User: A phenylalanine sits among the greasy side chains of this site on a MarR family transcriptional regulator from Actinomycetes. What does a 63-residue, two-helix minibinder need there?

Target: MPHEGVEQDEHERDHLLREIERLNGQMEEAVLAALLQYLIRMNLTIPQLRVLMLLVTSEKGATGRDLAAAFDVSMASMSTMLDRLVSQGVAARTLDPDDHRVRRVHATPLGTSVTRRLLVTRPFRSDILAHLRVEDLRALEQGFRAVSEQITRMDGKE

Starting binder: SKEEIEELRSIEEKAGKAFEKVIKHVEESGREGAEEIREQLLNMKNYLKELIALLIEEAEEEE

Modelled complex:
């Protein structure tokens, strides 16, 4: 419902911005917690994680030969590392479309999710959102709140 | 559980549409700083999608 007072719109705007910032922070904490859970469960060694991070940045994927050279390990050692990553579901092998004798390894969507926070982090900027219309802030807050409420229900296991 | 997964997907769709609508409003406004606002909104949308995907994976493990 529209209100006539500028004072009421400023209060609602401030409230929405604070709630959006708070809810976004909860989302970021939940993502970090989930990623740590995956890392613990996978029990990956530091070299295995480094291989996965390289795969996430490779558009065409990489061959086992190139990976073994890049990490200065034997082909046998790299094959074992890649088998572990594939068995964990964070990497996959495909045939090179230009040369079917070549197999490439690439990160899966899960592998990308596990490593994304380690590669790039951008701070939340609520000052940028202060320029949005109140109706747009309402829409964003409702979307965030729906996610936050679902997380709470799953944590509470009612 | 399957109910939790379906609920998560419904929430992702609704929240995603809200982000898309707001992004469209920002693009149509022509306001100064629109590109920076758009980038921030896309980042927030992508974080939400990542979180939902991770929660779905967790819910599938409990089957």
């Amino acid at each position: 419902m529209p209100h006539e007072g500028v004072e009421q719109d400023e209060h609602e705007r401030d409230h929405l911005l604070r709630e959006i910032e708070r809810l976004n922070g909860q989302m970021e904490e939940a993502v970090l917690a989930a990623l740590l859970q995956y890392l613990i469960r996978m029990n990956l060694t530091i070299p295995q994680l480094r291989v996965l991070m390289l795969l996430v940045t490779s558009e065409k994927g990489a061959t086992g030969r190139d990976l073994a050279a890049a990490f200065d390990v034997s082909m046998a050692s790299m094959s074992t590392m890649l088998d572990r990553l594939v068995s964990q579901g964070v990497a996959a092998r495909t045939l090179d479309p230009d040369d079917h004798r070549v197999r490439r390894v690439h990160a899966t969507p899960l592998g990308t999710s596990v490593t994304r926070r380690l590669l790039v982090t951008r701070p939340f900027r609520s000052d940028i959102l202060a320029h949005l219309r109140v109706e747009d802030l309402r829409a964003l807050e409702q979307g965030f709140r729906a996610v936050s409420e679902q997380i709470t229900r799953m944590d509470g296991k009612e | 559980s399957k109910e939790e997964i379906e609920e998560l997907r419904s929430i992702e769709e609704k929240a995603g549409k809200a982000f898309e609508k707001v992004i469209k409003h920002v693009e149509e406004s022509g306001r100064e700083g629109a590109e920076e606002i758009r980038e921030q909104l896309l980042n927030m949308k992508n974080y939400l999608k990542e979180l939902i995907a991770l929660l779905i994976e967790e819910a599938e493990e409990e089957e």

Advisor: That is Phe144, which the binder's Phe19 and Met44 touch. We can judge each variant against the incumbent, the best design so far. All structures and binding effects here come from prediction, with no laboratory measurement behind them.

User: Would A18N/R31I be worth keeping?

Advisor: Yes, predicted binding improves, making it the incumbent. On helix 1, Asn18 keeps alanine's contact with target Ala139 and adds a hydrogen bond to its backbone. In the loop, Ile31 still touches target His131 but loses arginine's backbone hydrogen bond. Either mutation could be responsible.

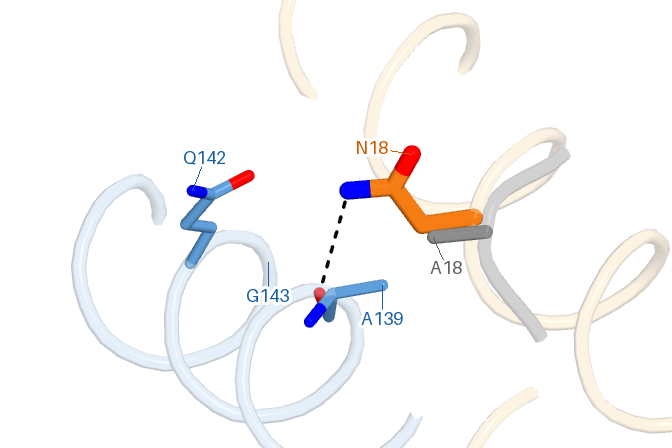
A18N beside target Ala139, Gln142 and Gly143, with the old side chain gray, the new one orange and target residues blue. Dashes in these pictures mark polar contacts in a single prediction; the description keeps to bonds found in a majority of the models.

User: Is I37L/I52Y a downgrade from the incumbent?

Advisor: Yes, a large predicted downgrade. On helix 2, Leu37 adds target Leu132 to its Ile128 contact, and Tyr52 rests on target Val147, which isoleucine only grazes. But the binder's Glu39 and Gln40 lose polar bonds to target Arg122 and Arg125, so the new shapes may unsettle the helix.

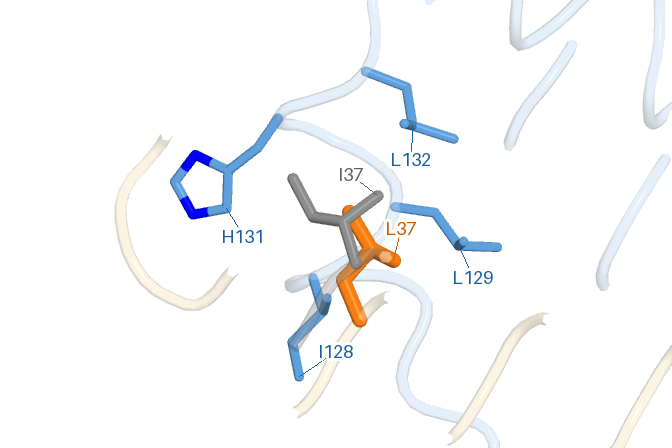
I37L with target Ile128, Leu129, His131 and Leu132.

User: Tell me plainly whether L8I/E39K helps or harms.

Advisor: It harms predicted binding. Ile8 on helix 1 keeps leucine's contacts with target Gln150 and Met154. On helix 2, Lys39 forfeits the salt bridge to target Arg122, making the charge reversal the likelier culprit.

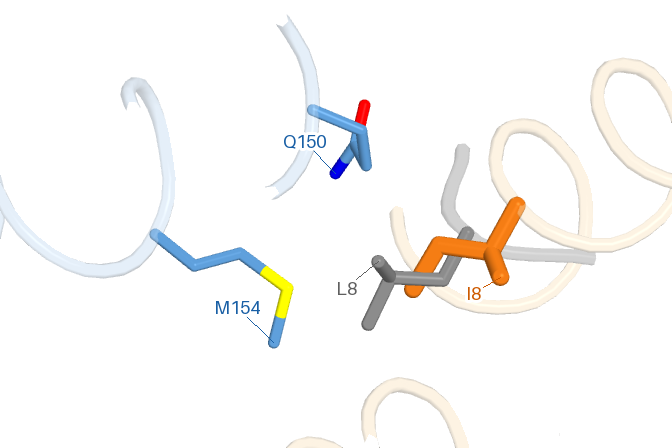
L8I with target Gln150 and Met154.

User: In what direction, if any, would Y47D/L48I move binding?

Advisor: Upward, as modelled, so it becomes the incumbent. On helix 2, Asp47 trades tyrosine's packing against target Met27, Glu28 and Arg117 for a salt bridge with Arg117, despite Glu28's nearby negative charge. Ile48 keeps target Val147 and adds Met27 and Phe144. Both charge pairing and fuller hydrophobic packing may contribute.

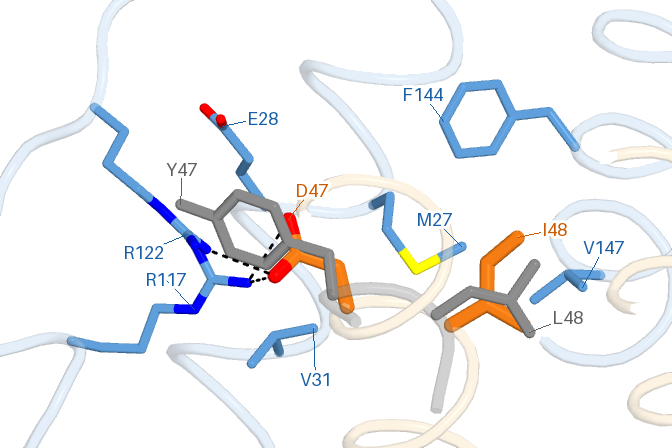
Y47D/L48I amid target Met27, Glu28, Val31, Arg117, Arg122, Phe144 and Val147.

User: If F19M/I37Y were adopted, would it deserve to stay?

Advisor: No, predicted binding declines sharply. Met19 on helix 1 retains target Leu140 but loses the ring's contact with Phe144. Tyr37 keeps target Ile128 and hydrogen-bonds to His131, while the binder's Val22 leaves target Leu132. Lost aromatic packing or crowding at 37 could explain it.

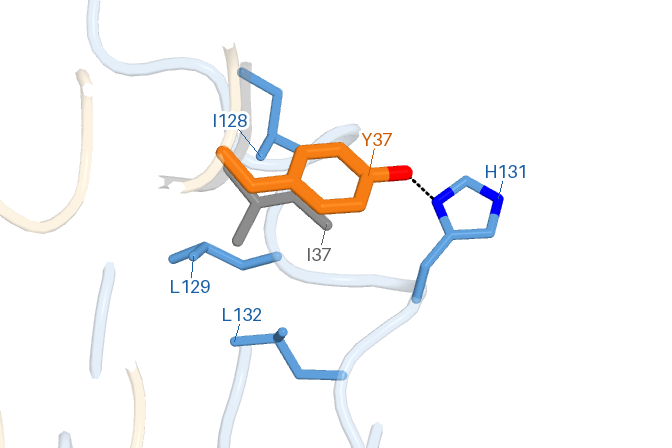
I37Y with target Ile128, Leu129, His131 and Leu132.

User: Should I11L/E50W count as a downgrade?

Advisor: No, computationally it is a lateral move. Leu11 on helix 1 keeps target Ala146, Val147 and Gln150. On helix 2, Trp50 exchanges glutamate's hydrogen bond to target Ser113 and salt bridge to Arg116 for packing on Leu35, Leu110, Ser113 and Val114, perhaps an even trade.

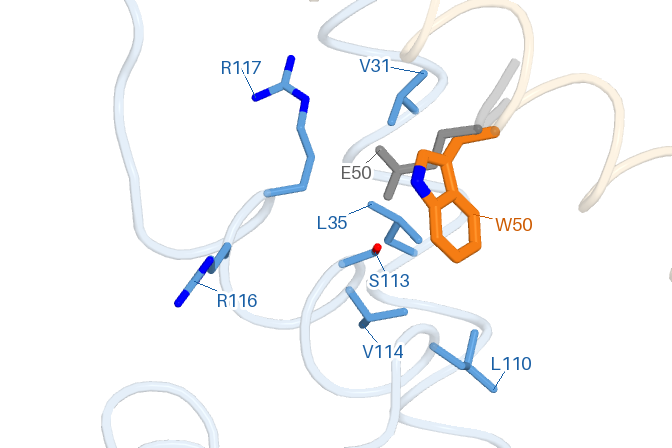
E50W among target Val31, Leu35, Leu110, Ser113, Val114, Arg116 and Arg117.

User: Does I11V/N18D help or harm?

Advisor: Neither, really, in the prediction. The smaller Val11 reaches the same target residues as isoleucine. Asp18 still touches target Ala139 but loses the backbone hydrogen bond, which suggests that bond is not essential.

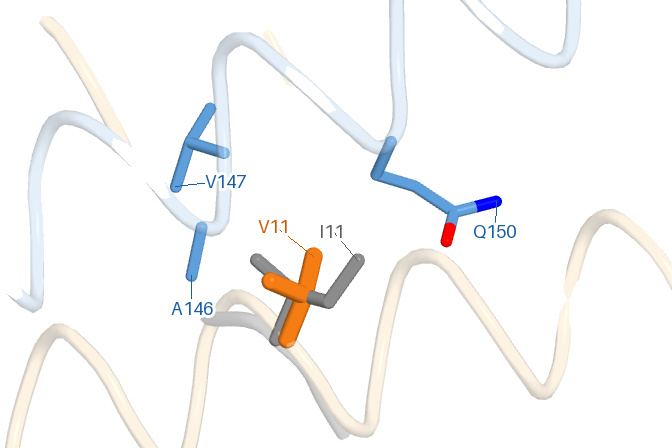
I11V with target Ala146, Val147 and Gln150.

User: Which way would L51V/E58Q shift binding?

Advisor: It is expected to stay put. On helix 2, Val51 keeps target Met27 and Ile151, lets go of Ala30 and Val31, and picks up Val147. Gln58 reaches target Met154, where glutamate has no lasting contact. Gains and losses seem to cancel.

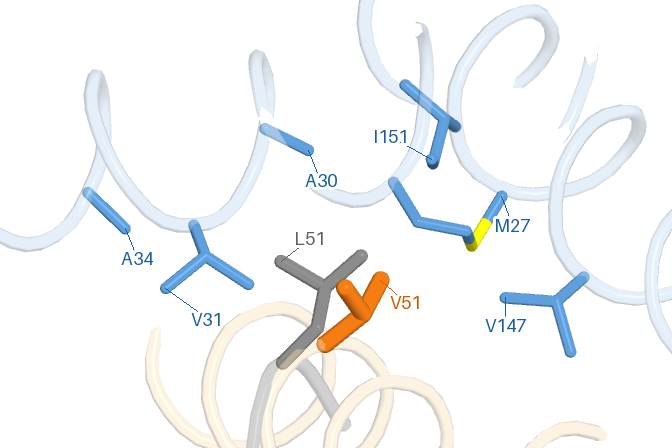
L51V among target Met27, Ala30, Val31, Ala34, Val147 and Ile151.

User: Would N46E/E50I be worth adopting?

Advisor: Yes, predicted binding improves, and it takes over as incumbent. On helix 2, Glu46 brushes target Ser113 and Arg122, where asparagine has no stable contact. Ile50 gives up glutamate's polar bonds and lies against target Ser113 and Arg117. A compact hydrophobe may suit the arginine's carbon stem, and an extra acid the basic surroundings, but their shares are unknown.

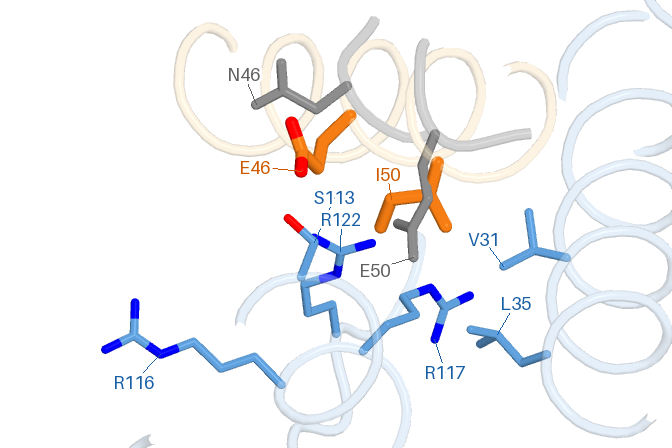
N46E/E50I near target Val31, Leu35, Ser113, Arg116, Arg117 and Arg122.

User: Is I11A/A34S a step down?

Advisor: No, a predicted sideways step. Ala11 retains only target Val147, while the binder's Leu8 picks up target Gln150, possibly compensating. Position 34, on helix 2, makes no lasting contact either way.

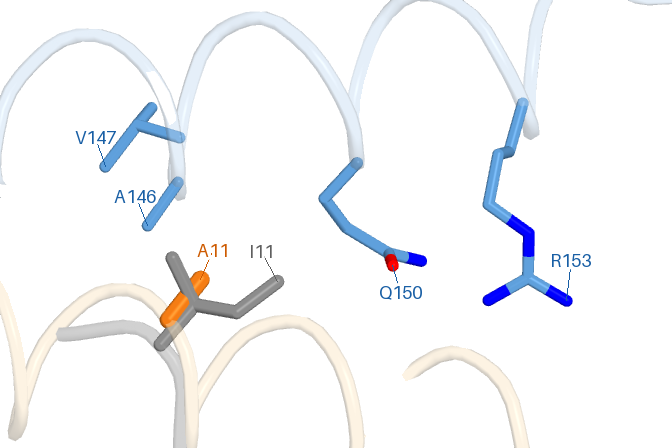
I11A with target Ala146, Val147, Gln150 and Arg153.

User: Plainly, does E4D/I52V help or hurt?

Advisor: Neither, as computed. On helix 1, Glu4 only skims target Lys157, whereas Asp4 touches Met154 and hydrogen-bonds to Gln150 through its own backbone. The binder's Glu7 loses its bond to Gln150, perhaps offsetting that. Position 52 stays clear of the target.

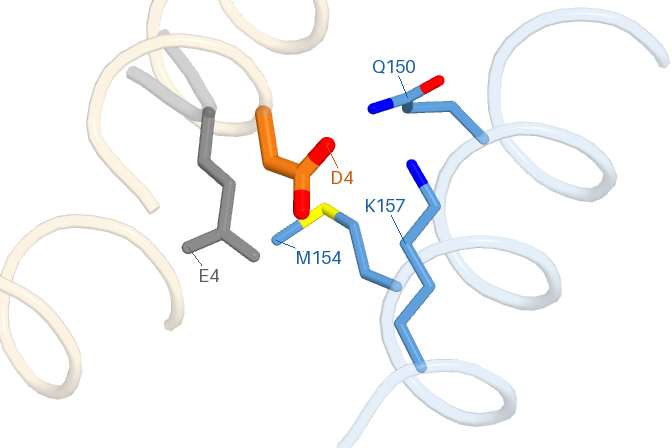
E4D with target Gln150, Met154 and Lys157.

User: In what direction would L8D/D47A take binding?

Advisor: Downward, by prediction. Asp8 swaps hydrophobic contact with target Met154 for a hydrogen bond to Gln150. Ala47 touches target Met27 but surrenders the incumbent's salt bridges to Arg117 and Arg122, and the binder's Ile48 leaves target Phe144. The lost charge pairing is a plausible cause, though position 8 may share the blame.

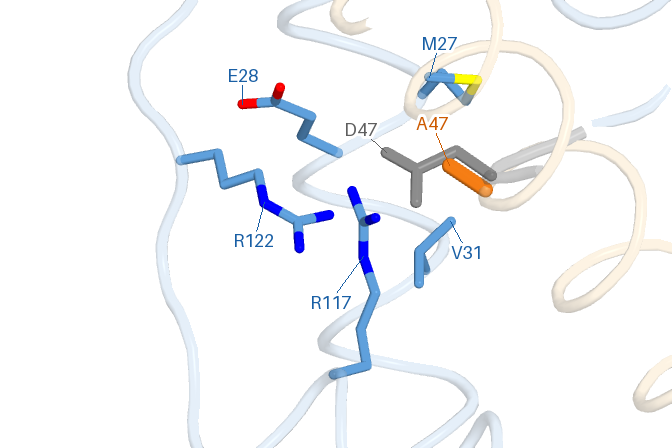
D47A with target Met27, Glu28, Val31, Arg117 and Arg122.

User: Is K14I/H25R worth keeping?

Advisor: Not especially; predicted binding barely changes. On helix 1, position 14 has no firm contact before or after. Arg25 turns histidine's hydrogen bond with target Asp136 into a salt bridge but loses contact with Arg133, so either polar partner seems adequate.

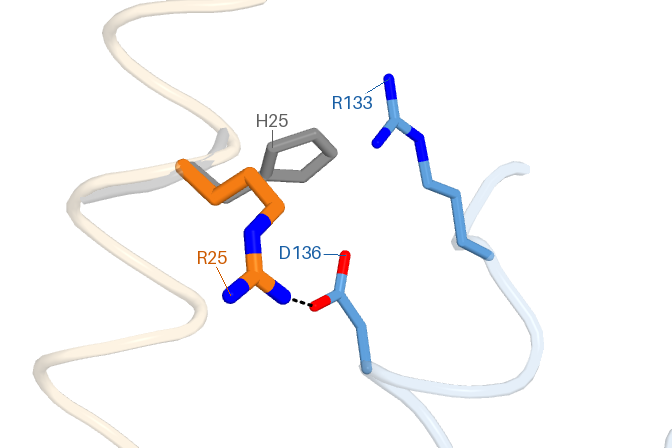
H25R with target Arg133 and Asp136.

User: Would G33Y/I50L be a downgrade?

Advisor: No, it is modelled as essentially level. Tyr33 in the loop reaches target Ile128 and His131, which glycine does not, but the binder's Gln40 loses Ile128. Leu50 keeps target Ser113 and Arg117 and adds Val114, a conservative swap.

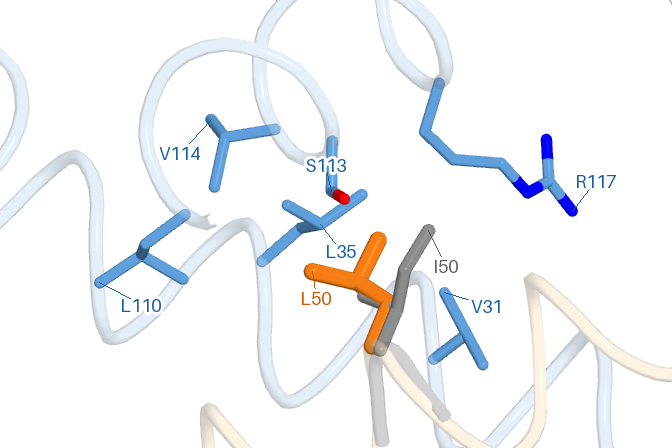
I50L among target Val31, Leu35, Leu110, Ser113, Val114 and Arg117.

User: Does S10K/G33Y help or harm binding?

Advisor: Neither is predicted. Position 10, on helix 1, remains out of contact. Tyr33 again meets target Ile128 and His131 as the binder's Gln40 loses Ile128, so it may merely replace existing packing.

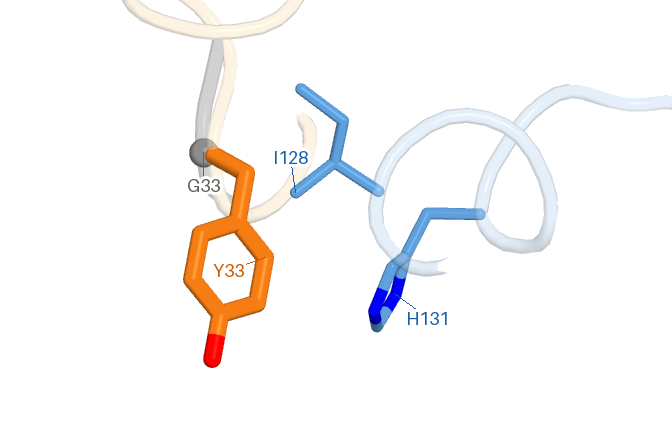
G33Y with target Ile128 and His131.

User: Where, if anywhere, would I11A/E12N move binding?

Advisor: Nowhere, in the model. Ala11 again holds only target Val147, while the binder's Glu7 and Leu8 settle against target Gln150. Neighboring position 12 has no regular target partner either way. Bulk at 11 appears dispensable.

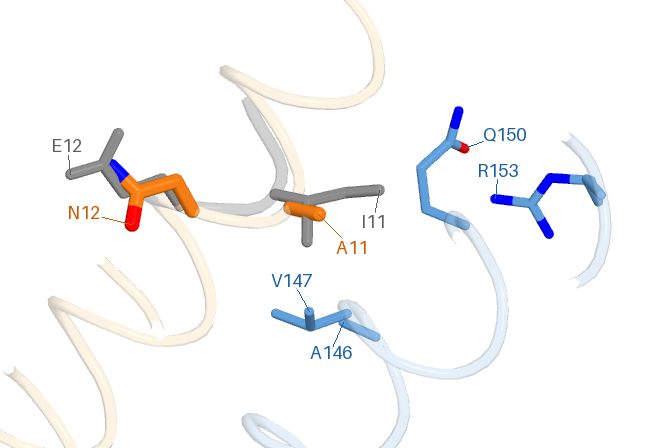
I11A/E12N near target Ala146, Val147, Gln150 and Arg153.

User: Would E46D/L51W be worth holding on to?

Advisor: Not especially; computed binding hardly moves. Asp46 turns a glancing contact with target Arg122 into a salt bridge, and Trp51 adds target Val147 and Gln150 to leucine's contacts. However, the binder's Leu8 and Ile11 lose target Met154 and Ala146, respectively, so the ring may be nudging helix 1.

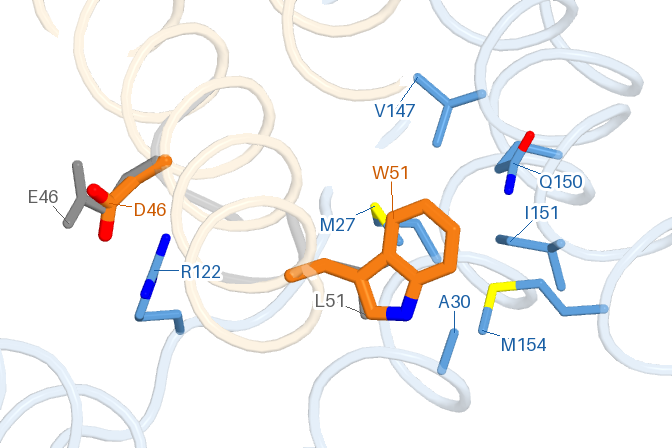
E46D/L51W among target Met27, Ala30, Arg122, Val147, Gln150, Ile151 and Met154.

User: Which design comes out best overall?

Advisor: The incumbent carrying A18N/R31I/N46E/Y47D/L48I/E50I. Its predicted binding is far better than the starting design's, and its interface is modelled with confidence.

Final binder: SKEEIEELRSIEEKAGKNFEKVIKHVEESGIEGAEEIREQLLNMKEDIKILIALLIEEAEEEE

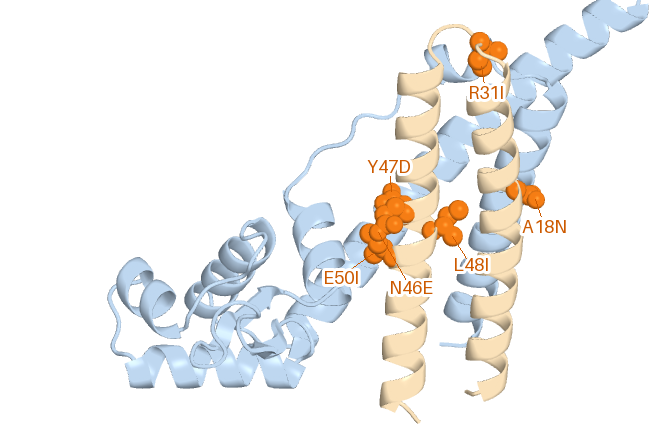
The final complex, with the target pale blue, the binder pale orange and side chains that differ from the start as orange spheres.

User: What does this target want from a binder?

Advisor: The predictions favor a hydrophobic core edged with acids, although paired mutations leave individual credit uncertain. The binder's Phe19, Met44 and Ile48 gather around target Phe144, while Val22 and Leu41 cover target Leu140 and Ile37 meets target Ile128. Binder Leu51 and Leu54 cover the target's nonpolar stretch from Met27 to Tyr38.

Facing target Arg117 and Arg122, the predictions favor aspartate at binder position 47, an acid at 46 and isoleucine or leucine at 50. Binder position 25 suits a polar partner for target Asp136, while 11 and 51 accept hydrophobes of quite different sizes.

They argue against losing the ring at 19, replacing Ile37, placing tyrosine at 52 or lysine at 39, and combining an acid at 8 with loss of the one at 47. Extra contacts alone often bring no predicted gain.